The surface of aspartate 1-decarboxylase covered by this nanobody was built around a short helix, flanked by loops and parts of nearby strands. It mixed exposed nonpolar side chains with a few charged ones and some accessible backbone. The structures here were models, so read every effect on binding as a prediction rather than a measurement.

The target sequence was: MRLKILRAKLHQATVTHAALNYHGSLTIDPELMAAVGLHPYEAVTVGNAATGLRGETYVIPGVPGQGQIELNGAMARLGTVGDRLIIMAFADLEPQELPGFKPRVVILDQHNRILEVIDSPPIERAWVDQTPLVDSLGLPSH

The starting nanobody was: QVQLQESGGGLVQAGGSLRLSCAASGNTSRLYLLGWYRQAPGKEREFVAAITRGGETLYADSVKGRFTISRDNAKNTVYLQMNSLKPEDTAVYYCASKVFGYWGQGTQVTVSS

Co-folded model of the target and the binder:
């Protein structure tokens, strides 16, 4: 039995280009790919935070340092330049691979620079040792 | 904070070689990829080569086959071996992690014909 576990997330990636006349894919800056451990051709799930639309595609590397987040081909129907995306990859893990596993998650600013690297606890500690679900004043977060 | 320090630039004849170094210090755990960029006078800064922490390499087409990037993770140092240098390789070379905004001061490479 394998469990599908979040492995990588780029949170609030800003679309920099969208073009229908290419092969369906998602172009990502290679430095952002490296930060979360995405590989060329890896399958990703993409959600548009503004519209709730979701799609699945594969990743291709762009040019390092350009901040590229490009919706190619049919993926261009998912959103437009300036939209904020959630880009996720999942690993299929056997139960014996779960100890010590943690996702690699970064939060991006509007220029696709890394605003924050999330220090996720490993799975066995995530039951009790979490980033607060509330803000610093104790109010619930989403 | 991360500090990046380039070295190894200089003057060389066309066809010659240089080896650039980029030493990283400070909180280097966030350096998932380090890249070399260059800026010739009057031109925009352009990508040259990059290496991930895991050793995956990327090259601009203009340098592929002539330049080799490598790293020593124990020393937090990235190297750019530049062979078969051409006058058009003349530029200030910068070491960077652009997604975090970390840049070195640059090292001048001048290739005379």
């Amino acid at each position: 039995m394998r469990l599908k576990i979040l492995r990588a997330k780029l949170h609030q990636a800003t679309v920099t280009h969208a073009a229908l006349n290419y092969h369906g894919s998602l172009t990502i800056d290679p430095e952002l790919m490296a930060a979360v451990g995405l590989h060329p051709y890896e399958a990703v799930t993409v959600g548009n935070a503004a519209t709730g639309l979701r799609g699945e595609t594969y990743v291709i590397p762009g040019v390092p340092g350009q901040g590229q987040i490009e919706l190619n081909g049919a993926m261009a129907r998912l959103g437009t330049v300036g939209d904020r995306l959630i880009i996720m990859a999942f690993a299929d893990l056997e139960p014996q691979e779960l100890p010590g596993f943690k996702p690699r998650v970064v939060i991006l600013d509007q220029h696709n620079r890394i605003l924050e690297v999330i220090d996720s606890p490993p799975i066995e500690r995530a039951w009790v040792d979490q980033t607060p679900l509330v803000d610093s004043l104790g109010l619930p977060s989403h | 904070q991360v500090q990046l320090q380039e070295s190894g630039g200089g003057l060389v004849q066309a066809g010659g070689s240089l080896r650039l170094s980029c030493a990283a210090s400070g909180n280097t755990s966030r350096l998932y990829l380090l890249g070399w960029y260059r800026q010739a006078p009057g031109k925009e800064r352009e990508f040259v080569a990059a290496i991930t922490r895991g050793g995956e390499t990327l090259y601009a087409d203009s340098v592929k086959g002539r330049f080799t990037i490598s790293r020593d993770n124990a020393k937090n140092t990235v190297y750019l071996q530049m062979n078969s240098l051409k006058p058009e390789d003349t530029a200030v070379y910068y070491c960077a992690s652009k997604v975090f905004g970390y840049w070195g001061q640059g090292t001048q490479v001048t290739v005379s014909s």

Residues were numbered sequentially along each chain, without an antibody numbering scheme. Each trial edited the best design so far, called the parent sequence, and was compared with it.

The first trial, Y32K, replaced a CDR1 tyrosine that rested on the target's helix at Ala34 and Ala35. The edit was predicted to weaken binding. The variant had no reliable docking position, so its contacts could not be read, but a flexible, charged lysine was probably a poor cover for two methyl groups.

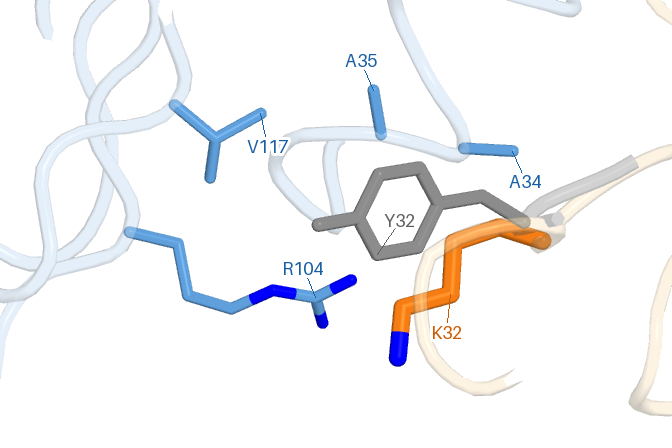
Y32K near the target's Ala34, Ala35, Arg104 and Val117, with the old side chain in gray, the new one in orange and target residues in blue. These views use one predicted model apiece and draw its polar contacts as dashes; the text follows the consensus of the predictions, so the two can differ.

Y32S exchanged the same ring over the two alanines for a small polar side chain. Predicted affinity decreased, and the placement was again uncertain. Serine kept a hydroxyl but likely offered too little surface to cover the helix.

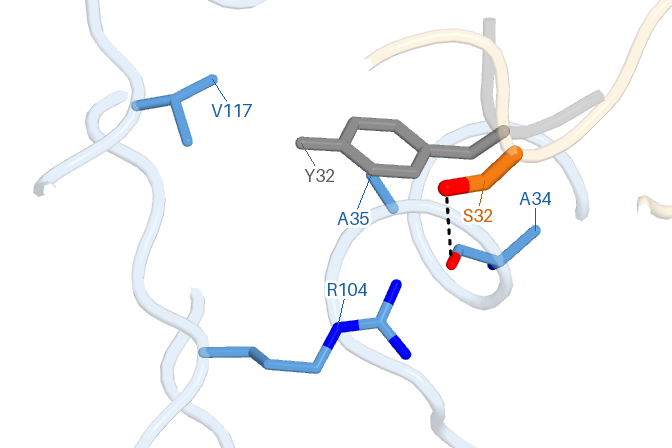
Y32S beside the target's Ala34, Ala35, Arg104 and Val117.

Y32I put a branched hydrocarbon in place of that tyrosine. It was computed to be unfavorable and yielded no dependable complex. Nonpolar character alone seemed insufficient, which suggested that the ring's reach or flat shape mattered.

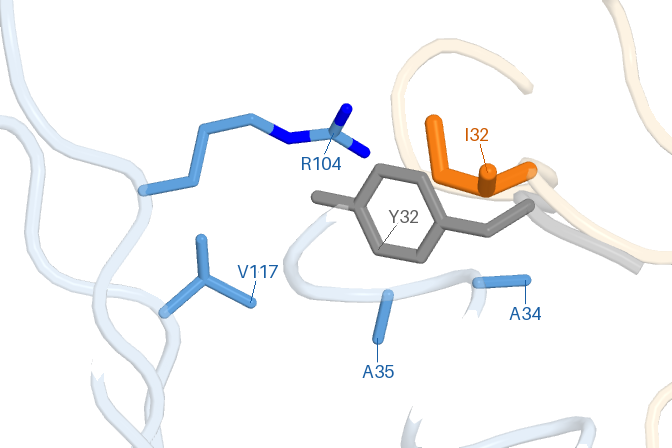
Y32I with the target's Ala34, Ala35, Arg104 and Val117.

Next door in CDR1, L33Q changed a leucine that lay against the target's Pro30 and Glu31. This was predicted to be damaging. No trustworthy binding arrangement emerged, though a polar amide would plausibly suit the proline's hydrocarbon ring less well than leucine had.

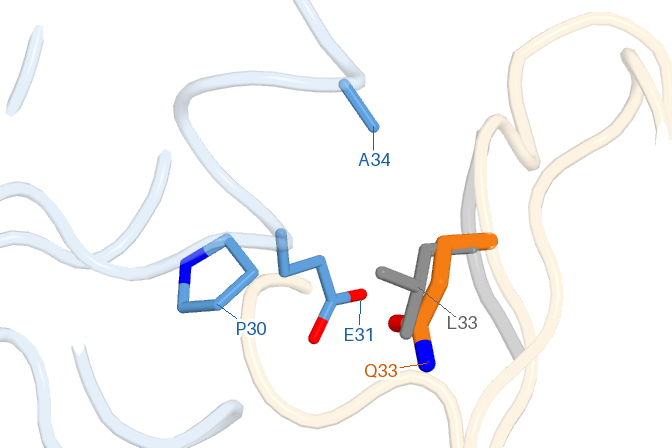
L33Q, overlaid on the parent's pose, near the target's Pro30, Glu31 and Ala34.

In CDR2, L58T altered another leucine that touched the target's Pro30. The variant was inferior by the score and could not be placed with confidence. Threonine, shorter and more polar, may have fallen short of the proline.

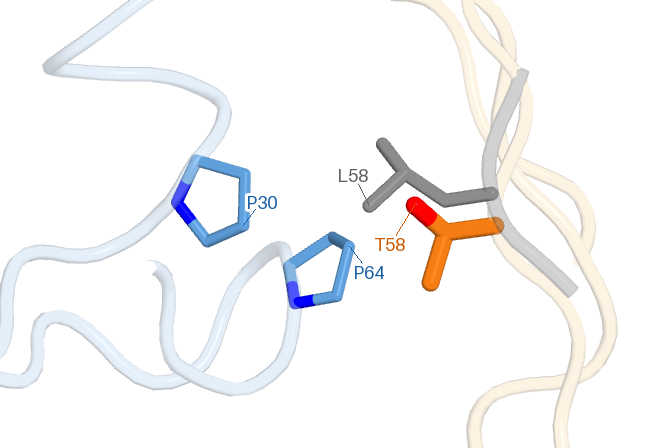
L58T alongside the target's Pro30 and Pro64.

R30G removed a CDR1 arginine side chain that only grazed the target's Val117. Predicted affinity fell, and the docking was unresolved. So faint a contact did not explain the result, although glycine might have made the loop too flexible.

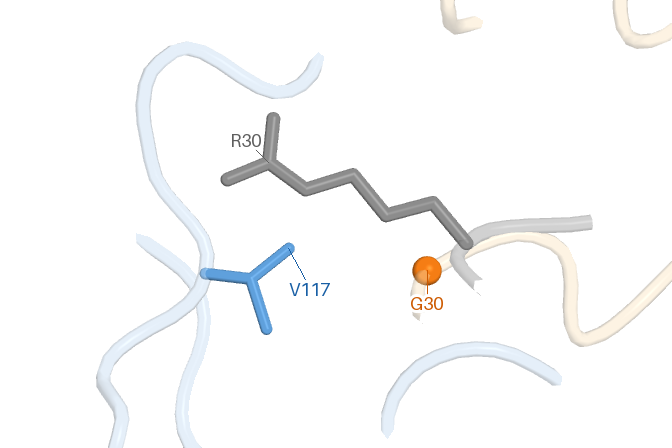
R30G next to the target's Val117.

The next trial paired L33F with F100L. The binder's Leu33 had sat on the target's Pro30 and Glu31, while Phe100 in CDR3 had leaned on the target's Ile114 and Val117. Together the edits were predicted to strengthen binding, and both entered the parent sequence.

The new Phe33 kept the old contacts and added the target's Ala34 and Pro64, whereas Leu100 retained only Ile114. Elsewhere, the binder's Tyr32 gained contact with the target's Arg104, and its framework Phe47 lost contact with the target's Val63. A ring bridging helix and loop offered a plausible explanation, but neither edit was tested alone, so neither could take the credit.

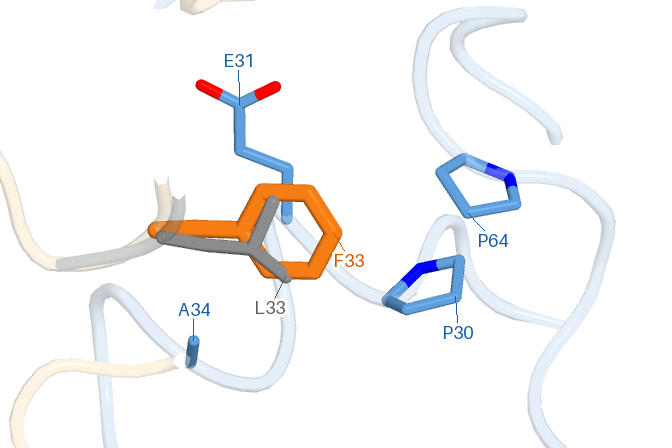
L33F among the target's Pro30, Glu31, Ala34 and Pro64.

L58Y then placed an aromatic ring where the CDR2 leucine had met the target's Pro30. Predicted affinity increased substantially, and the edit was carried forward. Tyr58 touched both Pro30 and Pro64 of the target. Aromatic faces pack well against proline rings, and spanning two of them likely accounted for the gain.

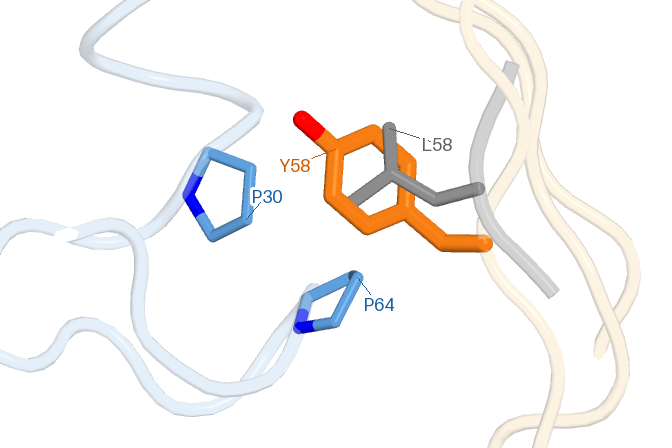
L58Y with the target's Pro30 and Pro64.

V99N changed a CDR3 valine that nestled against the target's Glu31, Leu32 and Ile114 and shared a backbone-to-backbone hydrogen bond with Ile114. The edit was computed to be unfavorable. Asn99 preserved those contacts, hydrogen-bonded to the target's Asp29 and used its backbone to bond with Glu31. The added bonds perhaps failed to repay the cost of stripping water from an amide beside nonpolar residues.

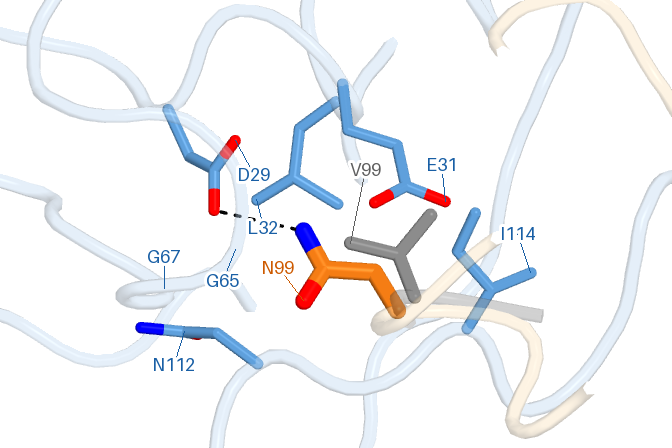
V99N amid target residues including Asp29, Glu31, Leu32 and Ile114.

Y32A and S97T came together. The binder's Tyr32 now covered the target's Ala34, Ala35 and Arg104, and Ser97 in CDR3 hydrogen-bonded to the target's Glu31. The pair was predicted to weaken binding. Thr97 maintained the hydrogen bond, but the alanine at binder position 32 reached only Ala34. Lost coverage was the likelier cause, though a cost from threonine could not be excluded.

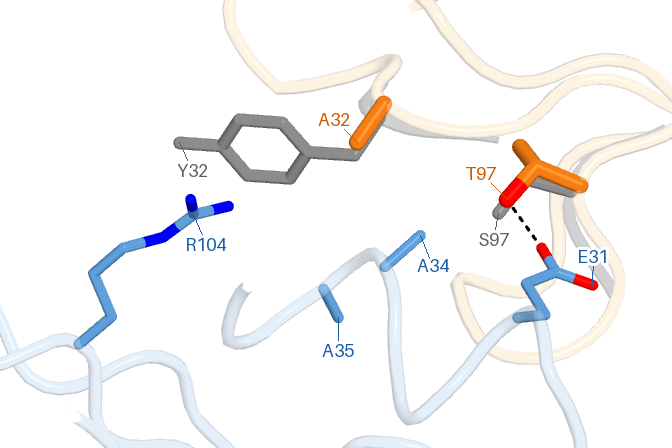
Y32A and S97T near the target's Glu31, Ala34, Ala35 and Arg104.

Y32K was then tried in the updated parent sequence, replacing the ring that spanned the target's Ala34, Ala35 and Arg104. It was inferior by the score. This time the contacts could be read, and lysine touched only Ala34. Besides covering less, it may have been disfavored by the positive charge of the target's Arg104.

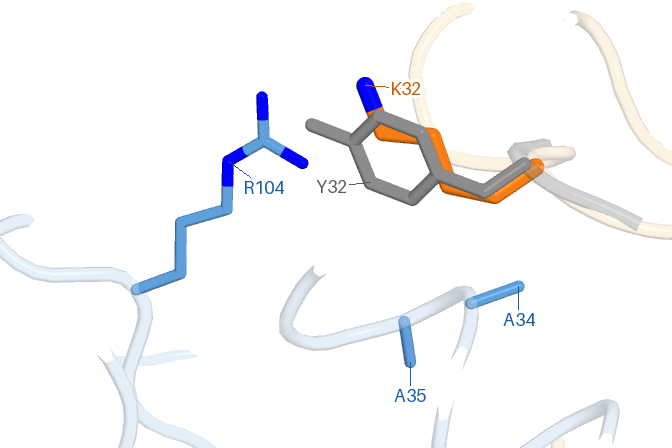
Y32K beside the target's Ala34, Ala35 and Arg104.

L100P replaced the CDR3 leucine resting on the target's Ile114. The edit was predicted to be severely damaging, and no credible pose remained. Proline restricts the backbone and lacks an amide hydrogen, so it may have distorted the stretch where the binder's Val99 bonded to the target's backbone.

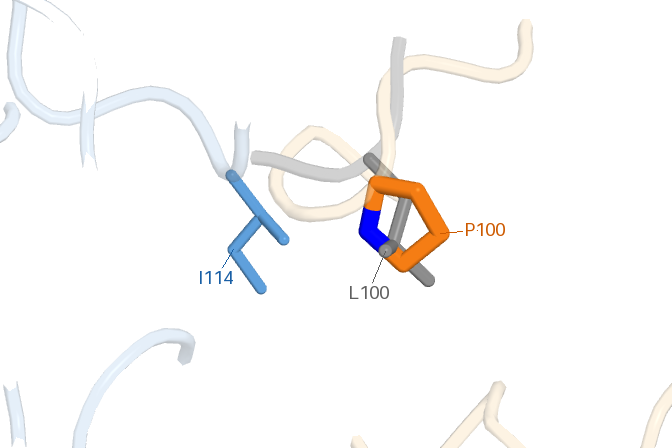
L100P, superimposed on the parent's pose, next to the target's Ile114.

Another trial combined Y32I, at the tyrosine over the target's Ala34, Ala35 and Arg104, with L100K, at the leucine on the target's Ile114. Predicted affinity dropped sharply, and the binding position was uncertain. Isoleucine had already fared poorly in the starting design, and lysine presumably suited a nonpolar partner badly, but their shares of the loss could not be separated.

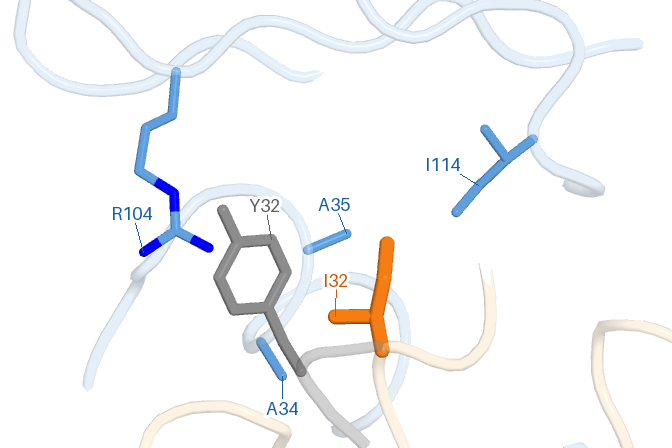
Y32I with the target's Ala34, Ala35, Arg104 and Ile114.

V99L lengthened the CDR3 side chain that met the target's Glu31, Leu32 and Ile114. It was predicted to be advantageous and joined the parent sequence. Leu99 packed against the target's Asp29, Glu31 and Leu32, and its backbone hydrogen-bonded to Glu31. It gave up packing on Ile114 but kept the backbone bond to it. The longer hydrocarbon probably filled this space better, without the polar burden of asparagine.

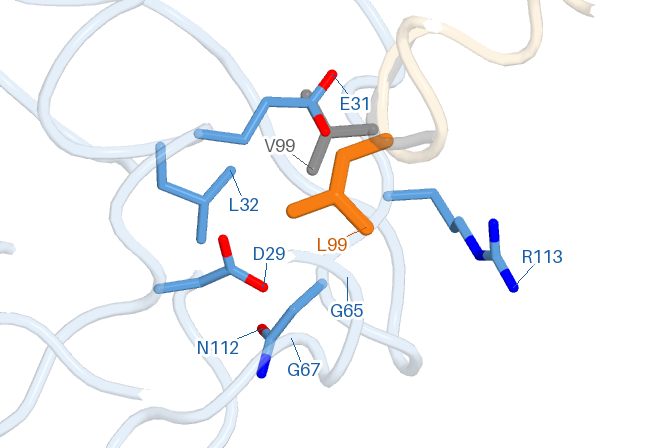
V99L among target residues including Asp29, Glu31, Leu32 and Arg113.

L99G stripped away that side chain, which lay against the target's Asp29, Glu31 and Leu32. The change was computed to be strongly unfavorable. Gly99 retained both backbone hydrogen bonds, to the target's Glu31 and Ile114, but lost all the packing. Those bonds apparently needed the support of a side chain that filled the space and limited loop motion.

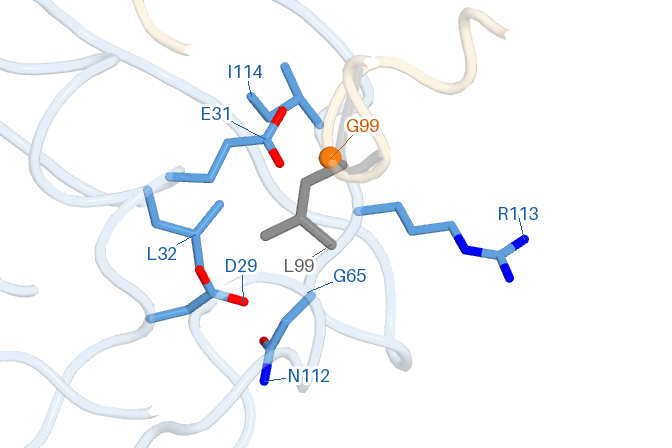
L99G with target residues including Asp29, Glu31, Leu32 and Ile114.

Y58F removed the hydroxyl from the CDR2 tyrosine, which by then touched the target's Pro30, Pro61 and Pro64. The edit was predicted to be tolerated, with essentially no change, and the parent sequence kept its tyrosine. Phe58 held on to Pro30 and Pro64 but lost Pro61, suggesting that the ring on those two prolines supplied most of the benefit.

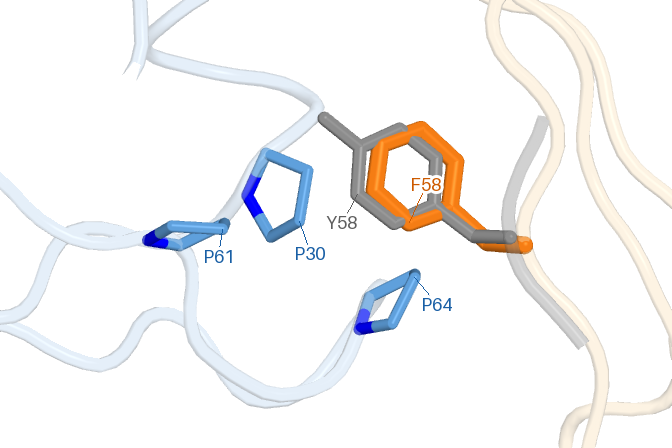
Y58F beside the target's Pro30, Pro61 and Pro64.

R30Y replaced the CDR1 arginine, which now rested on the target's Val117. Predicted affinity stayed about level, and the edit was not adopted. Tyr30 made the same contact, so this position seemed to accept different large side chains without needing a positive charge.

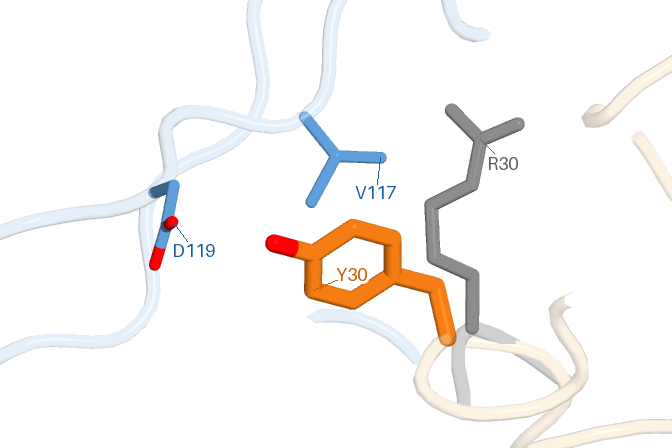
R30Y near the target's Val117 and Asp119.

The best design overall carried L33F, L58Y, V99L and F100L. It had a confidently modelled interface and was predicted to bind far more strongly than the starting nanobody.

Its sequence was: QVQLQESGGGLVQAGGSLRLSCAASGNTSRLYFLGWYRQAPGKEREFVAAITRGGETYYADSVKGRFTISRDNAKNTVYLQMNSLKPEDTAVYYCASKLLGYWGQGTQVTVSS

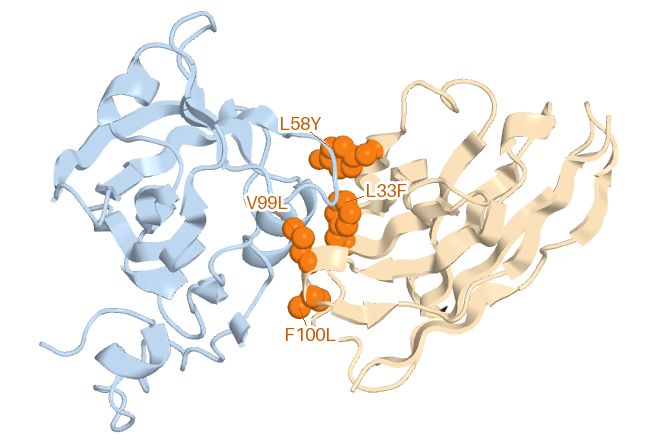
The final complex, with the target in pale blue, the binder in pale orange and side chains that differ from the start as orange spheres.

For this target, the predictions favored aromatic rings over the helix and its neighboring prolines. That meant tyrosine at binder position 32, covering the target's Ala34, Ala35 and Arg104, and either tyrosine or phenylalanine at 58, spanning the target's Pro30 and Pro64. Phenylalanine at binder position 33 reached both prolines too, though it was only assessed together with leucine at 100.

In CDR3, the models preferred leucine at 99, with its backbone bonded to the target's Glu31 and Ile114, and kept a nonpolar residue at 100 against Ile114. The binder's Ser97 and Lys98 supplied further hydrogen bonds to the target's Glu31 and Gly65, although Lys98 sat near the like charge of the target's Arg113 and was never varied. At binder position 30, arginine and tyrosine served about equally.

The predictions argued against small, aliphatic or charged replacements for the binder's Tyr32, polar side chains such as those tried at 33, 58 and 99, glycine at 30 or 99, and proline at 100. Overall, they favored well-fitted nonpolar packing around the existing hydrogen bonds.